The target is a DUF2442 domain-containing protein from Xanthobacter.

Target sequence: MDYEAAREQGEARLRGPRAESAFFDPACVRLVIRLTDGAVLELVPSDVQGLERATPAELAEIELEPFGLALHFPKLNADLYVPALAQGVFGSASWMADRARRRPPADL

Starting minibinder: SADEEFEKFIESAIYIIRRLERGDVSISSLEIKEGVLEFTQVKLEEIADDIDSERVENLRKLLERIKELIEERMREAQ

Here is the predicted structure of the unmutated complex.
């Protein structure tokens, strides 16, 4: 029986801030996410797993899921987990490692 | 309030079921939906005593349906 482990896992997944709103700014080529704690994430789509080849039209439609835990892009059939984005996690560990190898040096 | 929180759980469950039934959820998105399912189960137990027991049972059935759909989609992916 691991109810308490499942409870702790669920609580840990909710410790970060959640999305209050989100939109894509085609002029800046930025996904802009306002978080419940007042912070704003500005993400380059090519830096995010699932969005790396997306067109502006595909990024323009965003559904904010209940609780603000995820964003859904219906034209891409892609989901992003917002607490992970707030922690700088933009894909699986292997995807992030591959991105770091090919990323220009001028980035964080 | 507990009633407002409960209605958001129903809304989330129905949304997730619809996404899964269309078959338009990737493997990484299934992991996200598992996280939302776990969150909802934990939060439901925190408020269940404040909600009508028939309504709580209906939500539990929706959550079980989500679990079944996730398992089905994972088998289809491999």
């Amino acid at each position: 029986m691991d109810y308490e482990a499942a409870r702790e896992q669920g609580e840990a997944r909710l410790r970060g801030p959640r999305a209050e709103s989100a939109f894509f700014d085609p002029a800046c080529v930025r996904l802009v996410i306002r978080l419940t704690d007042g912070a704003v994430l500005e993400l380059v789509p090519s830096d995010v797993q699932g969005l790396e080849r997306a067109t502006p039209a595909e990024l323009a439609e965003i559904e904010l899921e209940p609780f603000g835990l995820a964003l859904h892009f219906p034209k891409l059939n892609a989901d992003l987990y917002v607490p992970a984005l707030a922690q700088g996690v933009f894909g699986s560990a292997s995807w992030m490692a591959d991105r770091a190898r090919r990323r220009p040096p001028a980035d964080l | 309030s507990a009633d407002e929180e409960f209605e958001k759980f129903i809304e989330s469950a129905i949304y997730i079921i619809r996404r899964l039934e269309r078959g338009d959820v990737s493997i990484s998105s299934l992991e996200i939906k598992e996280g939302v399912l776990e969150f909802t189960q934990v939060k439901l137990e925190e408020i269940a005593d404040d909600i009508d027991s028939e309504r709580v049972e209906n939500l539990r059935k929706l959550l079980e349906r989500i679990k079944e759909l996730i398992e089905e989609r994972m088998r289809e992916a491999q």

Every structure described here, and every gain, loss or tie, is a computational estimate rather than a measurement.

## Variant 1

Assume R19K, K33R, E34M and V36T are introduced into the starting binder, our first baseline. R19 (helix 1) and K33 (helix 2) form salt bridges with target E65 and D79, and R19 hydrogen-bonds to target H72. In helix 2, E34 has no steady partner and V36 grazes target L69. Is binding predicted to drop?

Prediction: Yes, and the variant has no reliable pose. Swapping lysine and arginine keeps the charge but changes reach and hydrogen-bond geometry, which may matter, though no substitution is isolated.

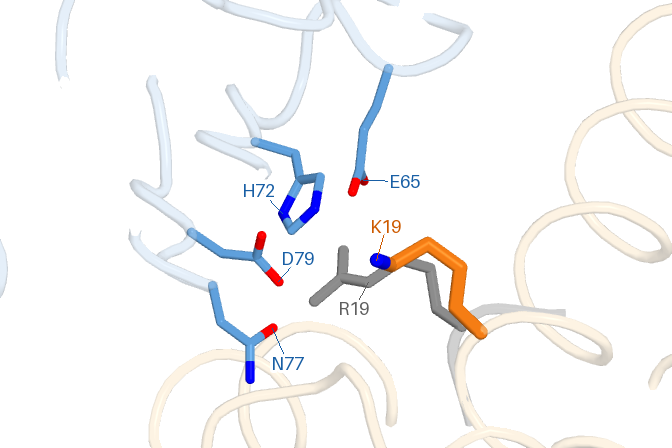
R19K laid onto the baseline pose near target E65, H72, N77 and D79, with the old side chain gray, the new one orange and target residues blue. Only one of the repeated predictions is pictured each time, with dashes for its possible hydrogen bonds; some don't hold up in repeat predictions, and the text doesn't count them.

## Variant 2

Binder S12, in helix 1, rests against target P66. Does S12Y improve predicted binding?

Prediction: No, it is roughly neutral. The pose is too uncertain to say what tyrosine touches, and serine stays.

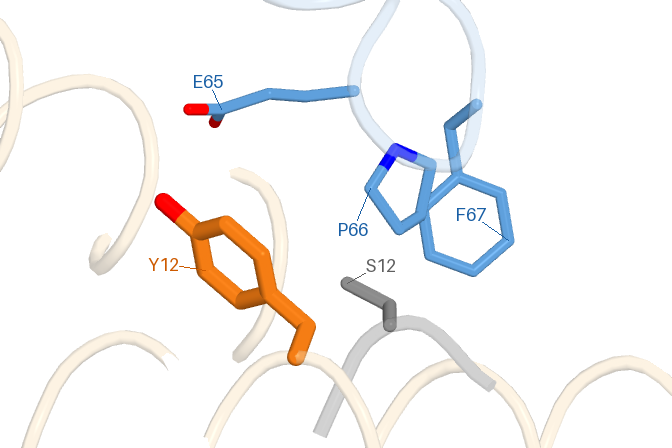
S12Y beside target E65, P66 and F67.

## Variant 3

Binder G35, in helix 2, only brushes target R13. Is G35K predicted to be favourable or unfavourable?

Prediction: Strongly favourable, and it becomes the baseline. Lysine packs against target Y81. Elsewhere, binder Y15 and V36 gain target P66 and binder F39 gains target R18, while Y15 loses a hydrogen bond to target E63 and binder V42 leaves target R7. Lysine probably covers surface that glycine leaves bare, and may also steady the helix.

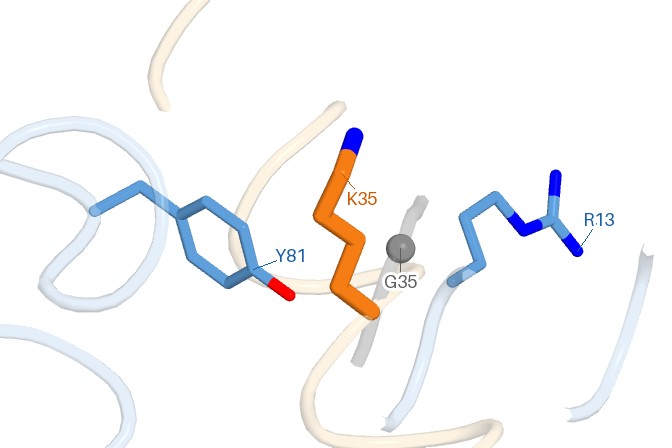
G35K with target R13 and Y81.

## Variant 4

Consider S12F, R19K, I32Q and F39N. Binder S12 touches target P66 and F67, and R19 bridges target E65 and D79. In helix 2, I32 lies on target D79, L80 and Y81, and F39 on target L14, R18, F67 and L69. Claim: this variant is predicted to beat the baseline. Agree or disagree?

Prediction: Disagree; it is far worse, with no dependable pose. Putting polar amides in two hydrophobic patches is a plausible cause, but the other substitutions may contribute.

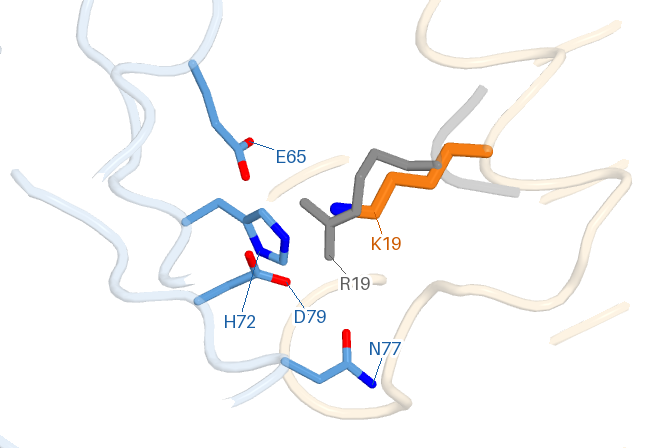
R19K laid onto the baseline pose near target E65, H72, N77 and D79.

## Variant 5

Binder V36 now contacts target P66 and L69. Does V36I compromise predicted binding?

Prediction: No, it is an improvement and is carried forward. Isoleucine keeps those contacts and reaches target E65 and F67. Its extra carbon probably fits this largely nonpolar loop more snugly.

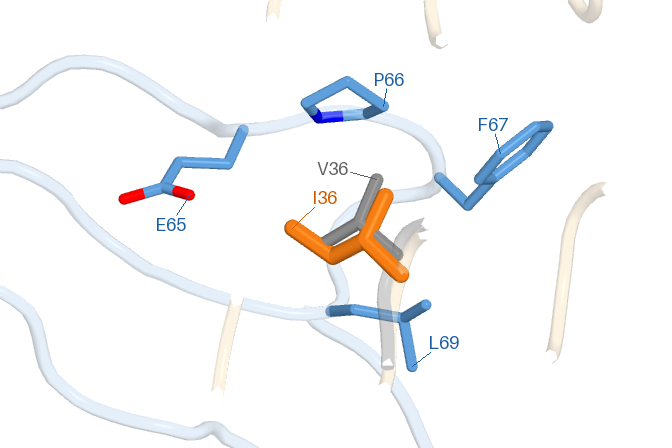
V36I against target E65, P66, F67 and L69.

## Variant 6

Take F9L, Q41I, V42A and K67L. Binder F9 (helix 1) touches target F67, and V42 (helix 2) touches target E11 and L14. Binder Q41 (helix 2) and K67 (helix 3) lack steady contacts. Does the set improve modelled complementarity?

Prediction: Yes, binding improves, and all four enter the baseline. Binder L9 retains target F67, I41 meets target Y3 and R7, A42 adds target G10, and binder L67 reaches target D2 and A6. Binder E38 also gains target M1 and A6, although I36 loses target F67. Broader packing along the target's N-terminal helix likely helps, but the credit cannot be divided.

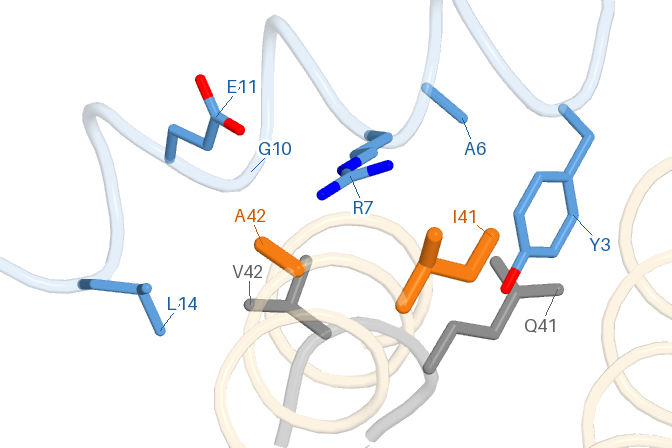
V42A and Q41I beside target Y3, A6, R7, G10, E11 and L14.

## Variant 7

Suppose K8E, D24S, E45L and L63I are introduced. Binder K8 (helix 1) skims target F67, and L63 (helix 3) skims target Y3. The backbone of loop residue D24 hydrogen-bonds to target N77, while E45 (helix 2) hydrogen-bonds to Y3 and packs against it and target R7. Is binding predicted to fall?

Prediction: Yes, so the baseline stands. Binder L45 keeps only target R7, while E8, S24 and I63 make glancing contact. Binder R22 also loses its hydrogen bond to target N77. The missing polar contacts may together explain the drop.

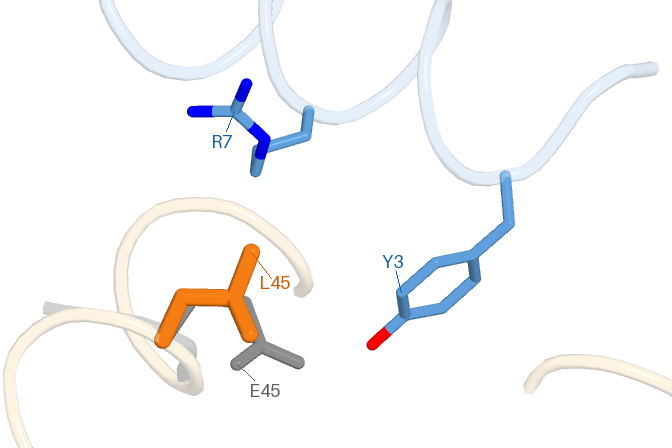
E45L with target Y3 and R7.

## Variant 8

Binder S29, in helix 2, hydrogen-bonds to target D79. Does S29N improve predicted binding?

Prediction: No, it is about level and is not kept. Asparagine holds D79 and adds a hydrogen bond to the backbone of target N77, but binder R22 loses one to target H72, perhaps cancelling the gain.

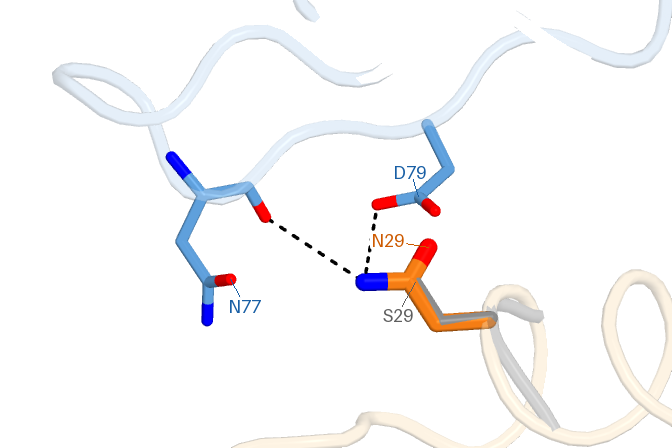
S29N beside target N77 and D79.

## Variant 9

Binder A42 sits against target G10, E11 and L14. State whether A42S is predicted to be favourable or unfavourable.

Prediction: Neither, so alanine stays. Serine keeps the packing and hydrogen-bonds to the backbone of target E11. That bond may merely repay the cost of taking a hydroxyl out of water.

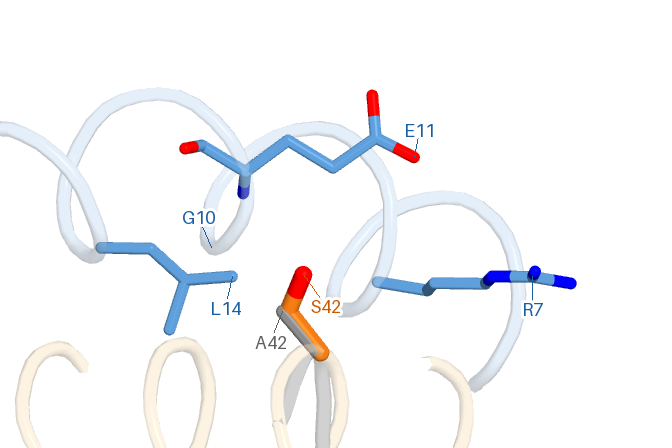
A42S near target R7, G10, E11 and L14.

## Variant 10

D24T changes the binder loop residue whose backbone bonds to target N77. Claim: the variant is a better predicted binder. Agree or disagree?

Prediction: Disagree; it is about equal, and aspartate stays. Threonine hardly reaches N77, and binder R22 loses its bond there too. These bonds seem dispensable, which casts doubt on their part in variant 7's drop.

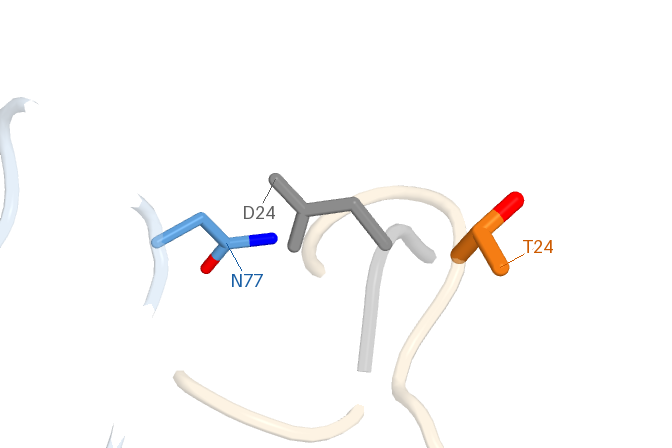
D24T next to target N77.

## Variant 11

Consider S12A, E38Q, T40V and E71D. Binder S12 touches target P66 and F67. In helix 2, E38 lies along target M1, A6, Q9 and R13, forming a salt bridge with R13, and T40 grazes target F67. Binder E71 (helix 3) touches target M1. Does the set compromise predicted binding?

Prediction: No, it matches the baseline, which stays. Binder A12 and Q38 keep their packing, with Q38 hydrogen-bonding to target R13. V40 settles on target F67, and D71 bonds to the backbone of target M1. The salt bridge looks replaceable, unless the other changes compensate.

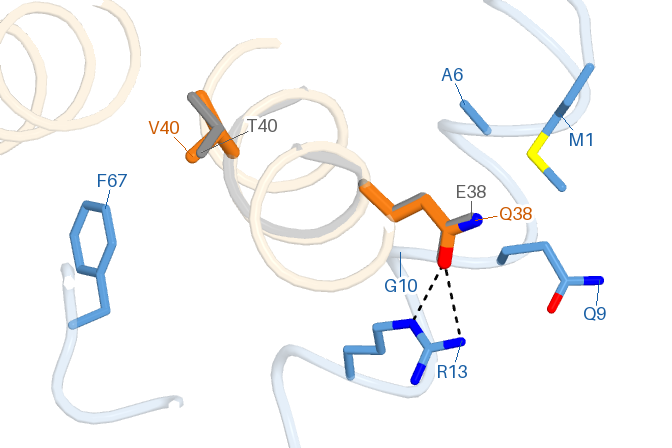
E38Q and T40V with target M1, A6, Q9, G10, R13 and F67.

## Variant 12

Binder E64, in helix 3, leans on target Y3. Does E64D improve modelled complementarity?

Prediction: No, binding is essentially unchanged, and glutamate stays. The shorter acid still reaches Y3, so length seems to matter little.

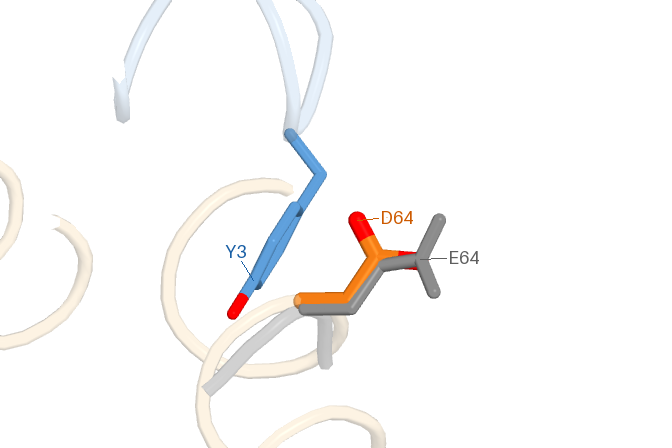
E64D beside target Y3.

## Variant 13

Assume Y15N, I32Y, E38W and I41Y are introduced. Binder Y15 (helix 1) hydrogen-bonds to target E65 and covers it and P66. I32 contacts target D79, L80 and Y81, E38 pairs with target R13, and I41 touches target Y3 and R7. Is binding predicted to drop?

Prediction: Yes, steeply, and the variant is set aside. Binder N15 scarcely reaches the target loop, Y32 trades target D79 and L80 for A84, and W38 forms no salt bridge, though Y41 adds target A6. Binder S12 also leaves the loop. The new rings may disturb the fit, but no single cause is established.

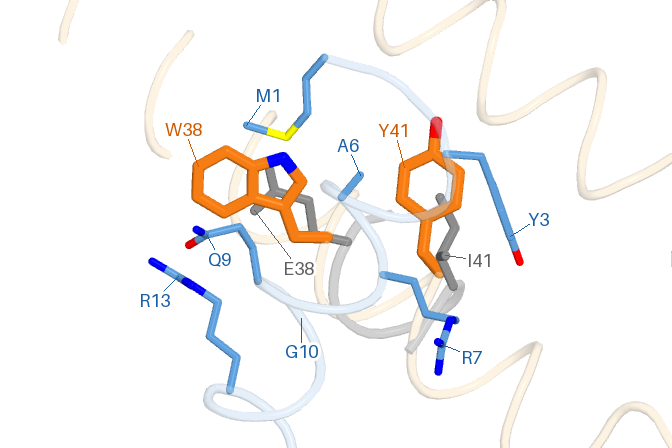
E38W and I41Y near target M1, Y3, A6, R7, Q9, G10 and R13.

## Variant 14

Take S12L, I32L, L63N and E64I. Binder S12 rests on target P66 and F67, I32 on target D79, L80 and Y81, and L63 and E64 lie by target Y3. Does the set improve predicted binding?

Prediction: No, it makes binding much worse and is discarded. Binder L12 adds target E65, but Y15 loses both E65 and P66. Binder L32 misses target L80, N63 has no steady contact, and I64 keeps target Y3. The loss of Y15's grip, shared with variant 13, may be important.

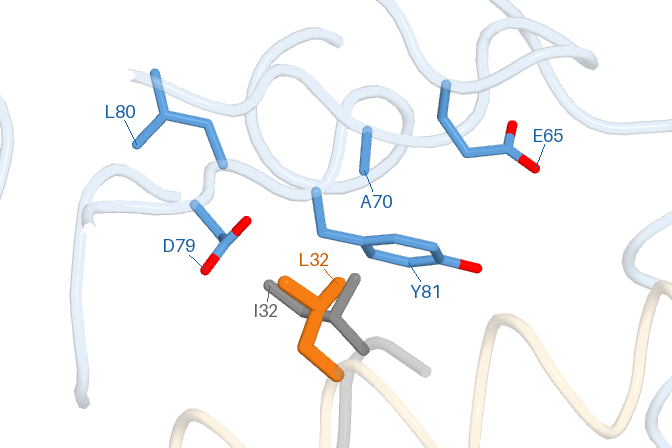
I32L with target E65, A70, D79, L80 and Y81.

## Variant 15

Binder F39 spans target R13, L14, R18, F67 and L69. Is F39V predicted to be favourable or unfavourable?

Prediction: Neither; it looks neutral, and phenylalanine stays. Valine keeps all but target R18, while binder I36 and T40 pick up target F67 and a few other contacts fade. A smaller hydrophobic side chain apparently suffices.

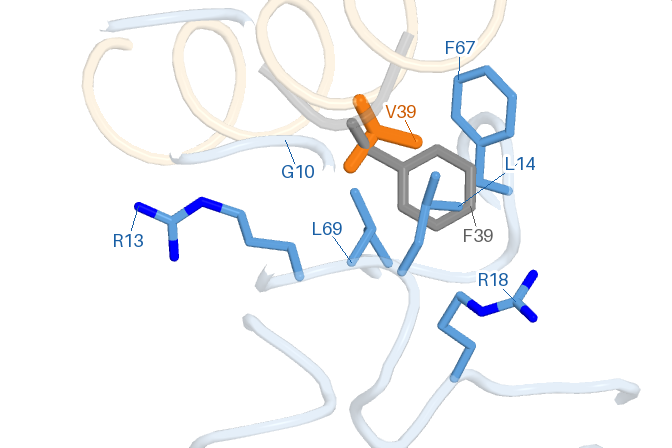
F39V among target G10, R13, L14, R18, F67 and L69.

## Variant 16

I32R alone replaces the binder isoleucine lying on target D79, L80 and Y81. Claim: it raises predicted affinity. Agree or disagree?

Prediction: Disagree; it binds worse and is not kept. Arginine touches D79 and Y81 and hydrogen-bonds to the D79 backbone, but loses L80. Despite the nearby acid, this strand seems to prefer compact hydrophobic packing.

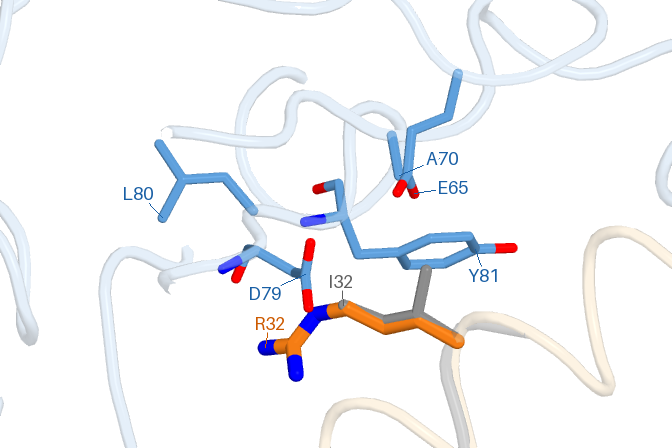
I32R with target E65, A70, D79, L80 and Y81.

## Variant 17

Consider I32T, L44Y, R60T and E64D. Binder I32 covers target D79, L80 and Y81. L44 (helix 2) brushes target Y3, while R60 and E64 (helix 3) pack against it. Does the set compromise predicted binding?

Prediction: Yes, so the baseline holds. Binder T32 retains only target D79. Y44 still just brushes target Y3, and T60 and D64 lose steady contact. Thinner packing at either site could be responsible.

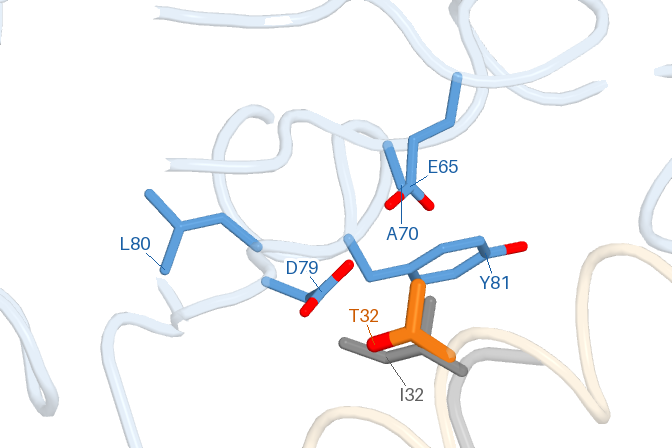
I32T with target E65, A70, D79, L80 and Y81.

## Variant 18

Binder S12 touches target P66 and F67. Does S12A by itself improve modelled complementarity?

Prediction: No, binding is about the same, and serine stays. Alanine keeps both contacts, suggesting that the hydroxyl adds little.

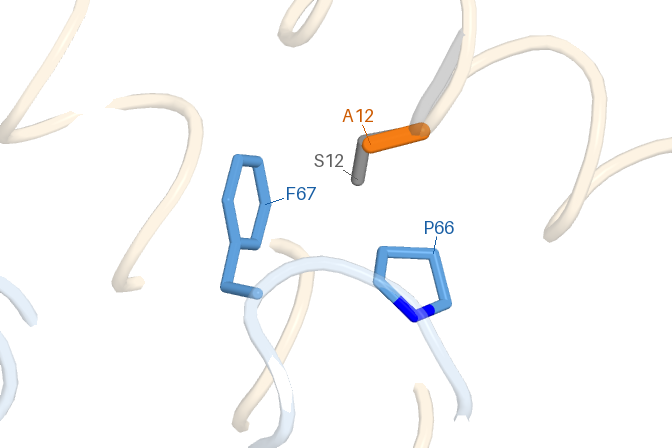
S12A beside target P66 and F67.

## What the target wants

The best design is variant 6, carrying F9L, G35K, V36I, Q41I, V42A and K67L. Its interface is confidently modelled, and its predicted binding is far better than the starting binder's.

Final sequence: SADEEFEKLIESAIYIIRRLERGDVSISSLEIKEKILEFTIAKLEEIADDIDSERVENLRKLLERILELIEERMREAQ

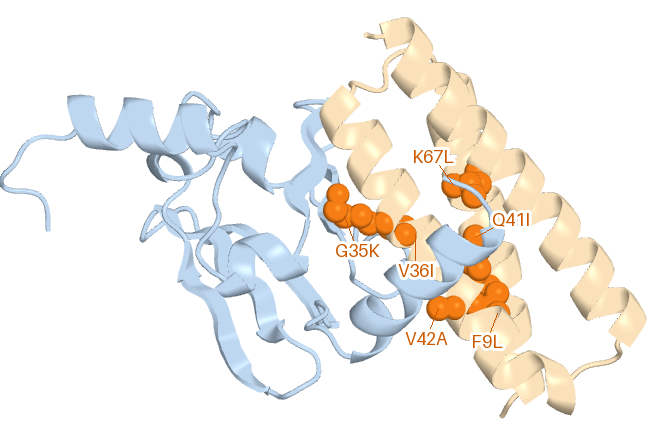
The final complex, with the target pale blue, the binder pale orange and side chains that differ from the start as orange spheres.

The predictions favour a binder whose helix 2 carries much of the interface. The clearest preferences are isoleucine at 32 on target D79, L80 and Y81, lysine over glycine at 35 against target Y81, and isoleucine over valine at 36 on the target loop around P66. At binder position 39, either phenylalanine or valine serves. Binder I41, A42 and L67, favoured as a group with L9, extend the packing along the target's N-terminal end.

On the polar side, the favoured design keeps binder R19 and K33 paired with target E65 and D79, Y15 bonded to target E65, and E45 bonded to target Y3, though none is tested alone. Conservative changes at binder positions 12, 24, 29, 42 and 64 make little predicted difference, even when they add a hydrogen bond. The predictions argue against arginine at 32 and, less directly, against any change that gives up packing on target L80 or pulls binder Y15 off the target loop.